A loop proline, with a leucine on one side and a glycine and a cysteine on the other, marks this site on the phosphohistidine phosphatase SixA from Reinekea. The binder is a 63-residue helical miniprotein. All structures and effects on binding described here come from computational prediction, and none from a laboratory test.

Target sequence: MRLYLMRHGEAEFNARDDIQRSLTATGRAAVASKTSFIEPVDRMVVSPYLRALQSSDILIAEGLSVQRRIVDERVTPDCDLQPVIDEVILPDVEVQLIVAHNPLLSRLIHLLCGEQAANIQLDTADLACLTGDFLPGCSSLLWLR

Starting binder: SVLELVERFDQWAREQGIDQRPPTPAYRRFEELLRAARRDGTLSPAELAEFRRLVKQIWREYQ

A model of the two together, with the target as the first chain:
Amino acid sequence: MRLYLMRHGEAEFNARDDIQRSLTATGRAAVASKTSFIEPVDRMVVSPYLRALQSSDILIAEGLSVQRRIVDERVTPDCDLQPVIDEVILPDVEVQLIVAHNPLLSRLIHLLCGEQAANIQLDTADLACLTGDFLPGCSSLLWLR
Amino acid sequence: SVLELVERFDQWAREQGIDQRPPTPAYRRFEELLRAARRDGTLSPAELAEFRRLVKQIWREYQ
């Protein structure tokens, strides 16, 4: 089973509301460039923040196959990891993708992979691929692009 | 492999210092499954399902 984790693309500053910050042109191009590394997705979970929604839209527009996409408030930047482990990530799904934010994603990678991933920080549009069981200490980081 | 999975959680638990605390019933049961996995090279499907529940319970107890 694979779990893909993407930090949204680079977003503009100076938005009236942080949740409404849009992707830059550079951010859009960087997200698009990652599409080919993702296998067909059974379940995509996207943060309700505009920059995450736009990132997911770009992946789909670039040809990513997605069976089911949901928007979930439990993957916003400062959310607790317990609901993510218990309810957001499903145990019997072959390919899952989460499009979200730091610090959430970096903390999730560290929790799942343990100390081998202690120094992982995702830049915008970075894509991590995890395998194993998506439980504390039970995953391996296959690659980061 | 199942053995690699169980060994990885054991390493993670030691990294968290969980092994240095008074053992809970969930942690003691995990230790039984670890010994079984080391002995047999795997766990049964029922033991693997139990292991996955114990991982979540131990994590909740540590927090």

That proline is the target's P136, in the loop running from D133 to C138. Binder helices 1 and 3 both lie against this loop. Helix 1 also reaches the target's S140 and E115, while helix 3 reaches a helical patch formed by L81, Q82, I85, D86 and L111. Throughout, residues numbered up to 63 are the binder's, and higher numbers are the target's. Each mutant is made from, and compared with, the best design so far.

The first mutant combines F9→M and K56→S. In helix 1, F9 rests on the target's C138. In helix 3, K56 forms a salt bridge with D86 and lies against L135. Owing to these mutations, the predicted complex weakens sharply, and the starting design stays. The binder no longer settles in a reliable position, so there are no new contacts to read. Losing the aromatic ring, the positive charge or both could be responsible.

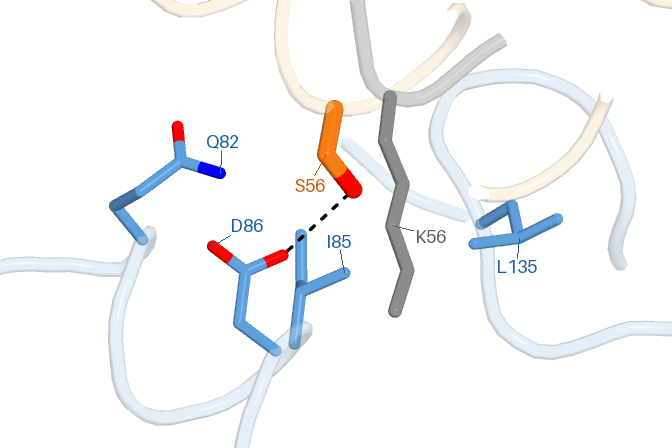
K56→S beside the target's Q82, I85, D86 and L135, with the old side chain in gray, the new one in orange and target residues in blue. Here and below, any dashes link polar atoms that lie close in one sampled model; the text goes by what most predictions agree on, which may be fewer bonds.

Next come D10→N and E15→D, both in helix 1. D10 has no lasting contact with the target, while E15 lies against E115 and hydrogen-bonds to its backbone. On a quick pass, the pair seems to help predicted binding, and both mutations are carried forward. N10 remains out of contact, and D15 still touches E115 but without the hydrogen bond. Removing a negative charge or shortening an acid near the target's glutamate might help, but neither mutation is tested alone.

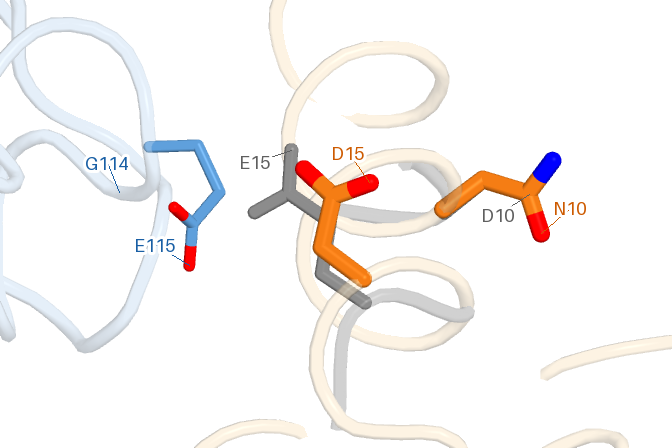
E15→D and D10→N, with the target's G114 and E115.

L5→Y replaces a leucine near the start of helix 1 that sits against the target's D133 and C138. The computed verdict is detrimental, and leucine stays. Y5 touches G132 and D133 but not C138, and F9 loses its own contact with C138. The larger ring probably fits poorly here and disturbs the packing around the cysteine.

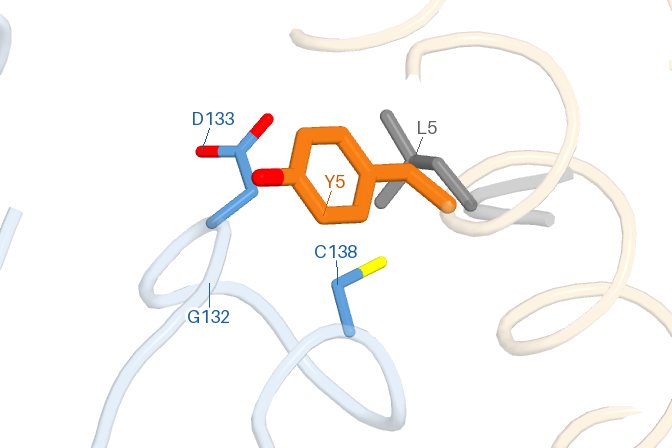
L5→Y, with the target's G132, D133 and C138.

V55→A shortens a helix 3 side chain that rests on the target's P136 and C138. With this mutation, the modelled complex holds about as well as before, and the best design so far keeps its valine. A55 only grazes L135. F9 picks up P136, and K56 gains contact with I85 while losing its salt bridge to D86. The neighbors appear to adjust enough to make up for the smaller side chain.

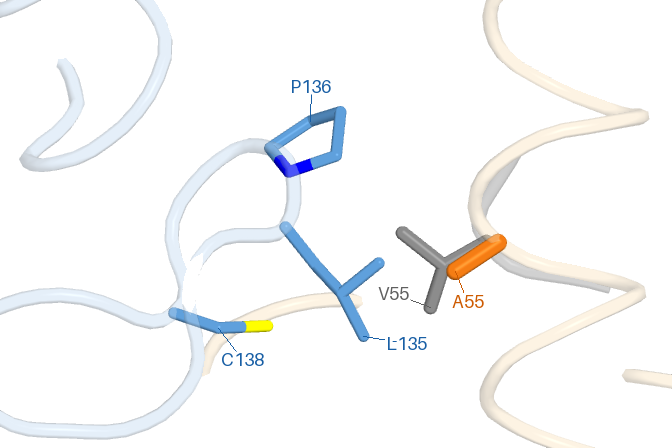
V55→A, with the target's L135, P136 and C138.

D15→H swaps the aspartate lying against the target's E115 for an imidazole ring. At a first look, this seems to hurt predicted binding, so aspartate remains. H15 touches E115 just as D15 does, and the contacts do not explain the drop. Simply removing the acid next to the target's glutamate is evidently not enough to improve the prediction.

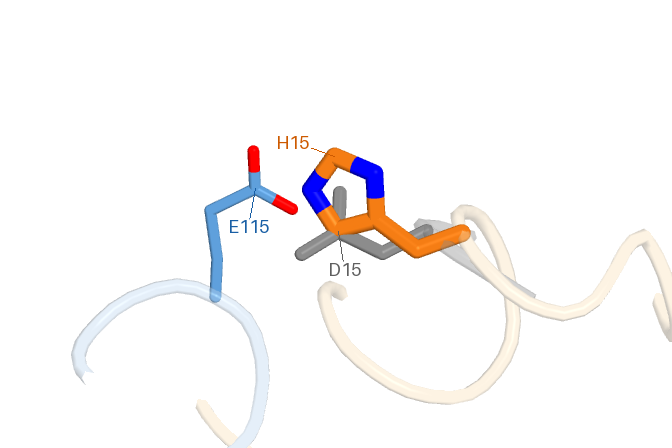
D15→H, with the target's E115.

E61→D shortens an acidic residue near the end of helix 3 that makes no steady contact with the target. The prediction comes back beneficial, and D61 joins N10 and D15 in the best design so far. The aspartate stays clear of the target too, so the contacts offer no explanation. Any effect is presumably indirect.

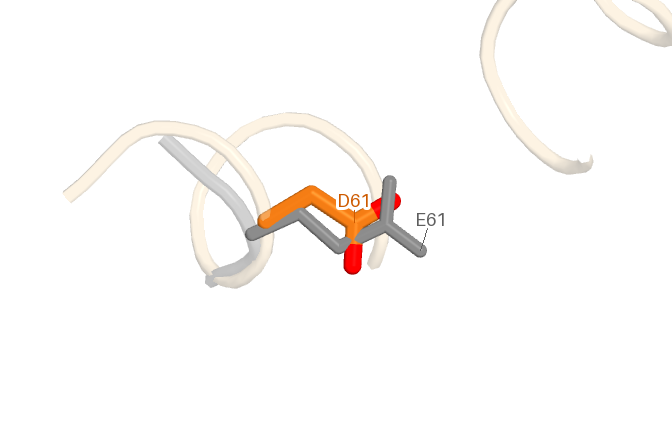
E61→D, with no target residue near enough to be drawn.

W59→H alters the binder residue with the widest reach, a helix 3 tryptophan touching the target's L81, Q82, I85, L111 and P136. As a result, the complex is predicted to weaken, and tryptophan is retained. H59 hydrogen-bonds to Q82 and keeps the other contacts except L81. In helix 1, F9 moves from C138 to P136, and R8 trades its packing on G137 and C138 for hydrogen bonds to the backbone of G137 and S139. A smaller, more polar ring likely covers this mostly hydrophobic patch less well, and the added hydrogen bonds do not seem to compensate.

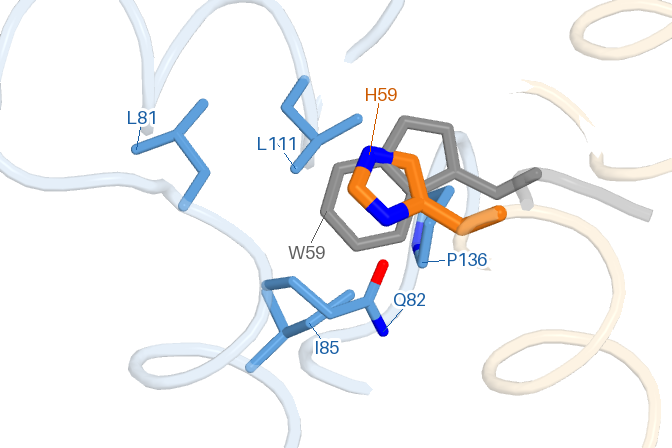
W59→H, with the target's L81, Q82, I85, L111 and P136.

K56→E reverses the charge of the lysine that pairs with the target's D86 and lies along L135. A quick check suggests severe harm to predicted binding, and the mutation is dropped. No dependable binding arrangement emerges. A glutamate here would face D86 with the same charge, so repulsion is a likely cause. The V55→A mutant loses this salt bridge with little consequence, which suggests that an opposing charge costs more than the missing bridge alone.

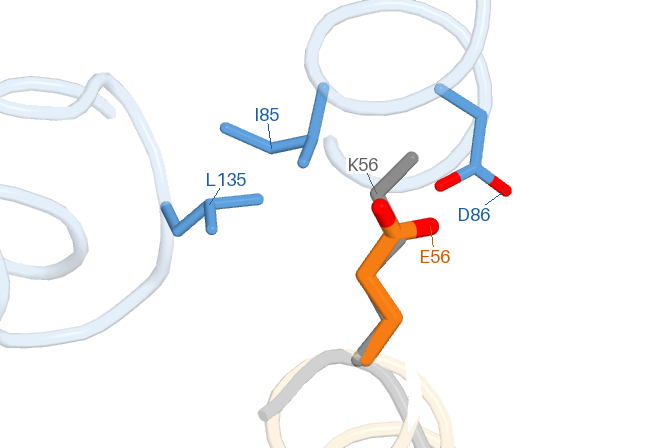
K56→E, with the target's I85, D86 and L135.

L5→H puts a polar ring in place of the leucine that touches the target's D133 and C138. The modelled verdict is strongly detrimental, so leucine stays. H5 keeps both contacts and adds a hydrogen bond to D133, and R52 also packs against D133. R8 gains a bond to the S139 backbone but loses its packing on G137 and C138. Taken with the tyrosine result, this suggests that position 5 prefers an aliphatic side chain to a ring with a polar group.

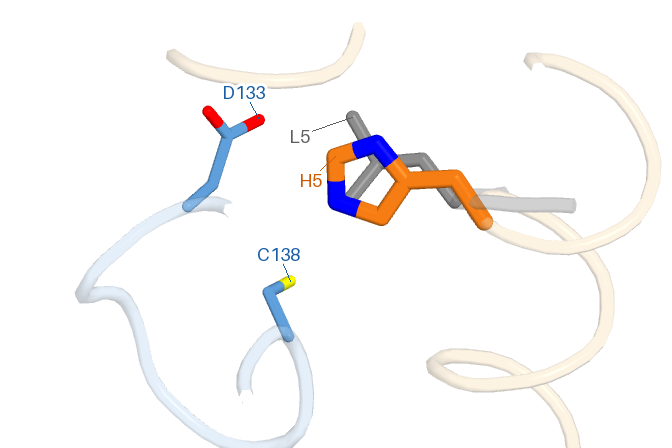
L5→H, with the target's D133 and C138.

Another mutant pairs L5→Y with R8→S. L5 touches the target's D133 and C138, while R8, a turn further along helix 1, lies across G137 and C138 and hydrogen-bonds to S140. Owing to the pair, the computed complex becomes much weaker, and neither mutation is kept. Y5 touches only G132, and S8 makes just a hydrogen bond to the G137 backbone, so both positions let go of C138. The drop is larger than with L5→Y alone, hinting that serine is too short to cover the loop, although that earlier mutant also lacks D61.

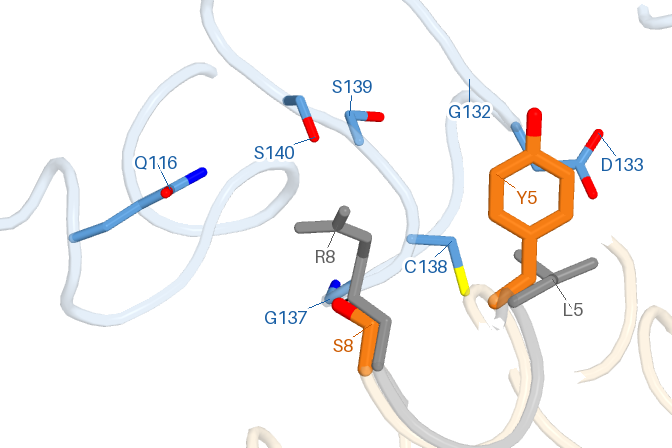
R8→S and L5→Y, with target residues including G132, D133, G137, C138 and S140.

R8→Y on its own replaces the arginine that spans the target's G137, C138 and S140. On a quick pass, it seems to hurt predicted binding badly, and the best design so far is unchanged. Y8 merely brushes G137 and S140, and the binder's D15 ends up close to the like-charged E115. A rigid ring probably cannot follow the loop as a flexible side chain can.

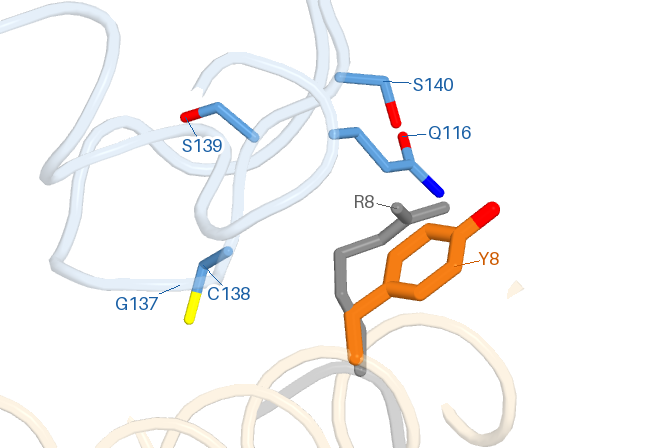
R8→Y, with target residues including G137, C138, S139 and S140.

F9→E and D15→S come together, changing the phenylalanine on the target's C138 and the aspartate against E115. The computed verdict is heavily detrimental, and both are discarded. The prediction finds no trustworthy placement for the binder. Putting a charge against the largely nonpolar loop is a plausible cause, but a contribution from S15 cannot be excluded.

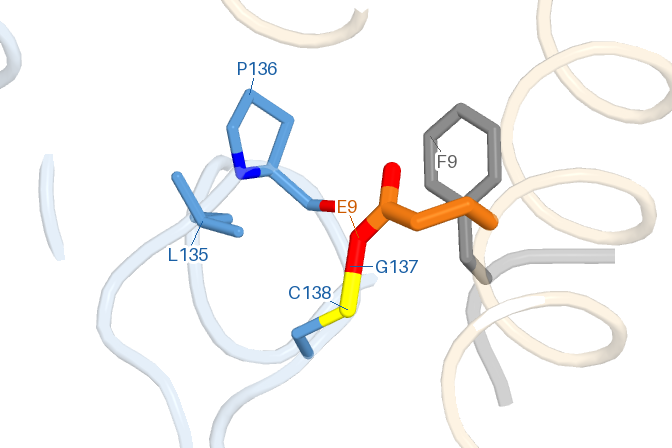
F9→E, with the target's L135, P136, G137 and C138.

R52→I changes a helix 3 arginine that forms a salt bridge with the target's D133 and leans on L135. With isoleucine there, the predicted complex weakens greatly, so arginine remains. I52 still rests on L135 but cannot pair with D133. W12 gains contact with L111, while V55 loses C138 and K56 loses its bridge to D86. Hydrophobic contact alone appears insufficient, perhaps because the charge pair helps hold helix 3 in position.

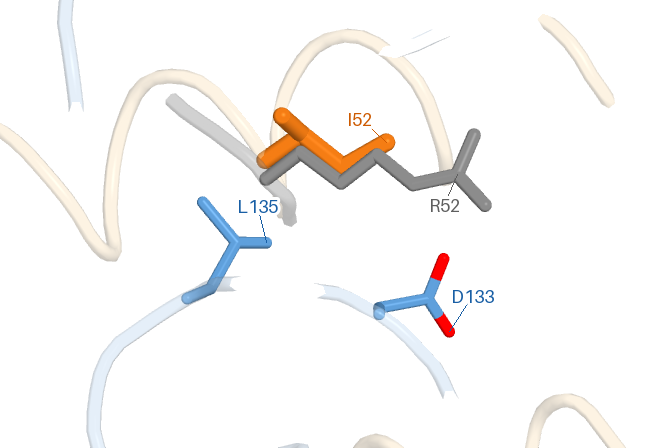
R52→I, with the target's D133 and L135.

K56→F and W59→R alter neighboring turns of helix 3. K56 contacts the target's D86 and L135, and W59 covers L81, Q82, I85, L111 and P136. A first look indicates a large loss of predicted binding, and neither mutation goes forward. The binder has no well-defined position on the target. The pair puts a nonpolar ring by an acid and a charge on a hydrophobic patch, and either mismatch could account for the result.

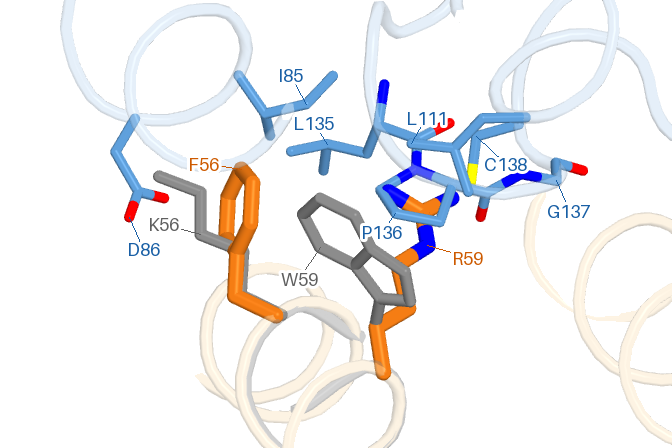
W59→R and K56→F, overlaid on the earlier design's pose, with target residues including I85, D86, L111, L135 and P136.

W12→L shrinks the helix 1 tryptophan that lies over the target's P136 and G137. The modelled verdict is strongly detrimental, and tryptophan stays. L12 touches the same two residues, but L5 loses D133, and R8 exchanges its packing on G137 and C138 for hydrogen bonds to the backbone of C113, G137 and S139. The broad, flat indole probably covers the proline and glycine better than leucine does and helps seat the helix.

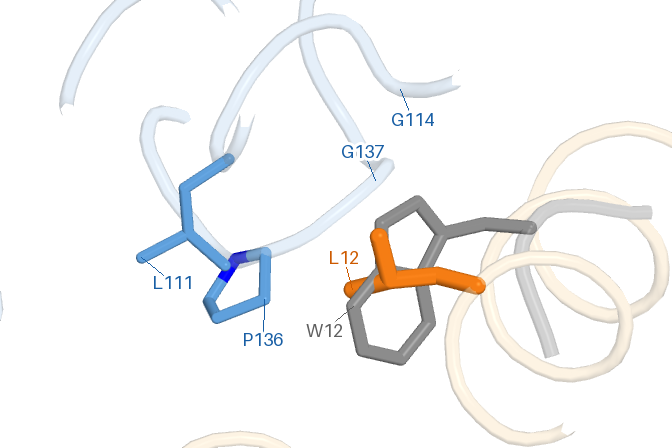
W12→L, with the target's L111, G114, P136 and G137.

R52→S puts a small polar side chain in place of the arginine that engages the target's D133 and L135. Owing to this mutation, the complex is expected to weaken markedly, and arginine is kept. S52 makes only glancing contact with L135, and V55 again loses C138. Serine and isoleucine differ in size and polarity yet both give up the bridge to D133, which points to a need for a long, positively charged side chain.

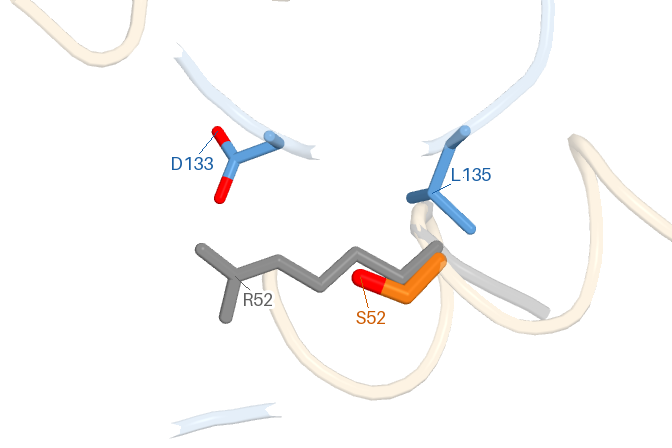
R52→S, with the target's D133 and L135.

R8→Q replaces the arginine that lies on the target's G137 and C138 and hydrogen-bonds to S140. On a quick pass, it seems to help predicted binding, and this mutant becomes the best design so far. Q8 gives up S140 but hydrogen-bonds to the backbone of G137 and S139 while still packing on G137 and C138. In the W59→H and W12→L mutants, arginine makes those bonds but loses that packing. Glutamine seems to have the length and flexibility to do both, unlike serine or tyrosine.

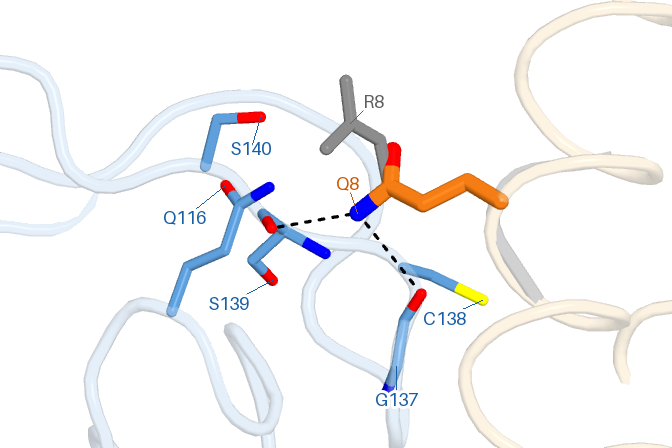
R8→Q, with target residues including G137, C138, S139 and S140.

The best design overall carries R8→Q, D10→N, E15→D and E61→D. It is predicted to bind far better than the starting design, and its interface is modelled with confidence. That interface also includes F51 against the target's C138 and a hydrogen bond from W12 to the backbone of L111.

Final binder: SVLELVEQFNQWARDQGIDQRPPTPAYRRFEELLRAARRDGTLSPAELAEFRRLVKQIWRDYQ

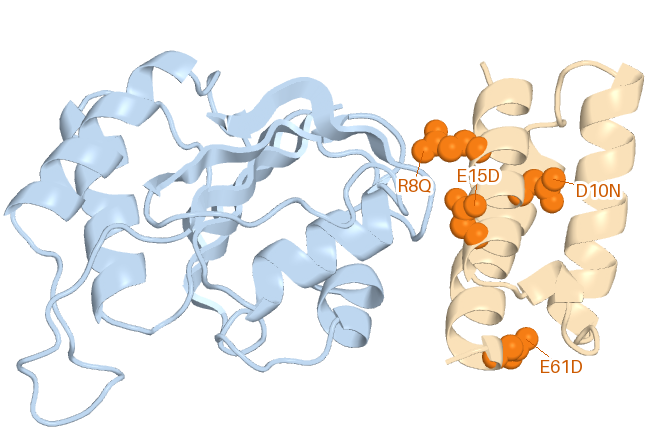
The whole final complex, with the target in pale blue, the binder in pale orange and the side chains that differ from the start as orange spheres.

For this target, the predictions favor broad, mostly nonpolar cover of the P136 loop, flanked by positive charges. Tryptophan is preferred at binder position 12, over P136 and G137, and at 59, across L81, Q82, I85, L111 and P136. Leucine at 5 and phenylalanine at 9 sit against C138, though F9 is only ever changed alongside another residue. Position 55 tolerates alanine as well as valine. Arginine at 52 and lysine at 56 meet the target's D133 and D86, and glutamine at 8 combines packing on the loop with hydrogen bonds to its backbone. The case for N10, D15 and D61 rests on outcomes that the contacts do not explain.

The predictions disfavor polar rings at 5, tyrosine at 8, histidine at 15, smaller replacements for either tryptophan, a neutral residue at 52 and an acid at 56. They also argue against trading close packing for extra hydrogen bonds, which appear to help here only when the loop stays covered.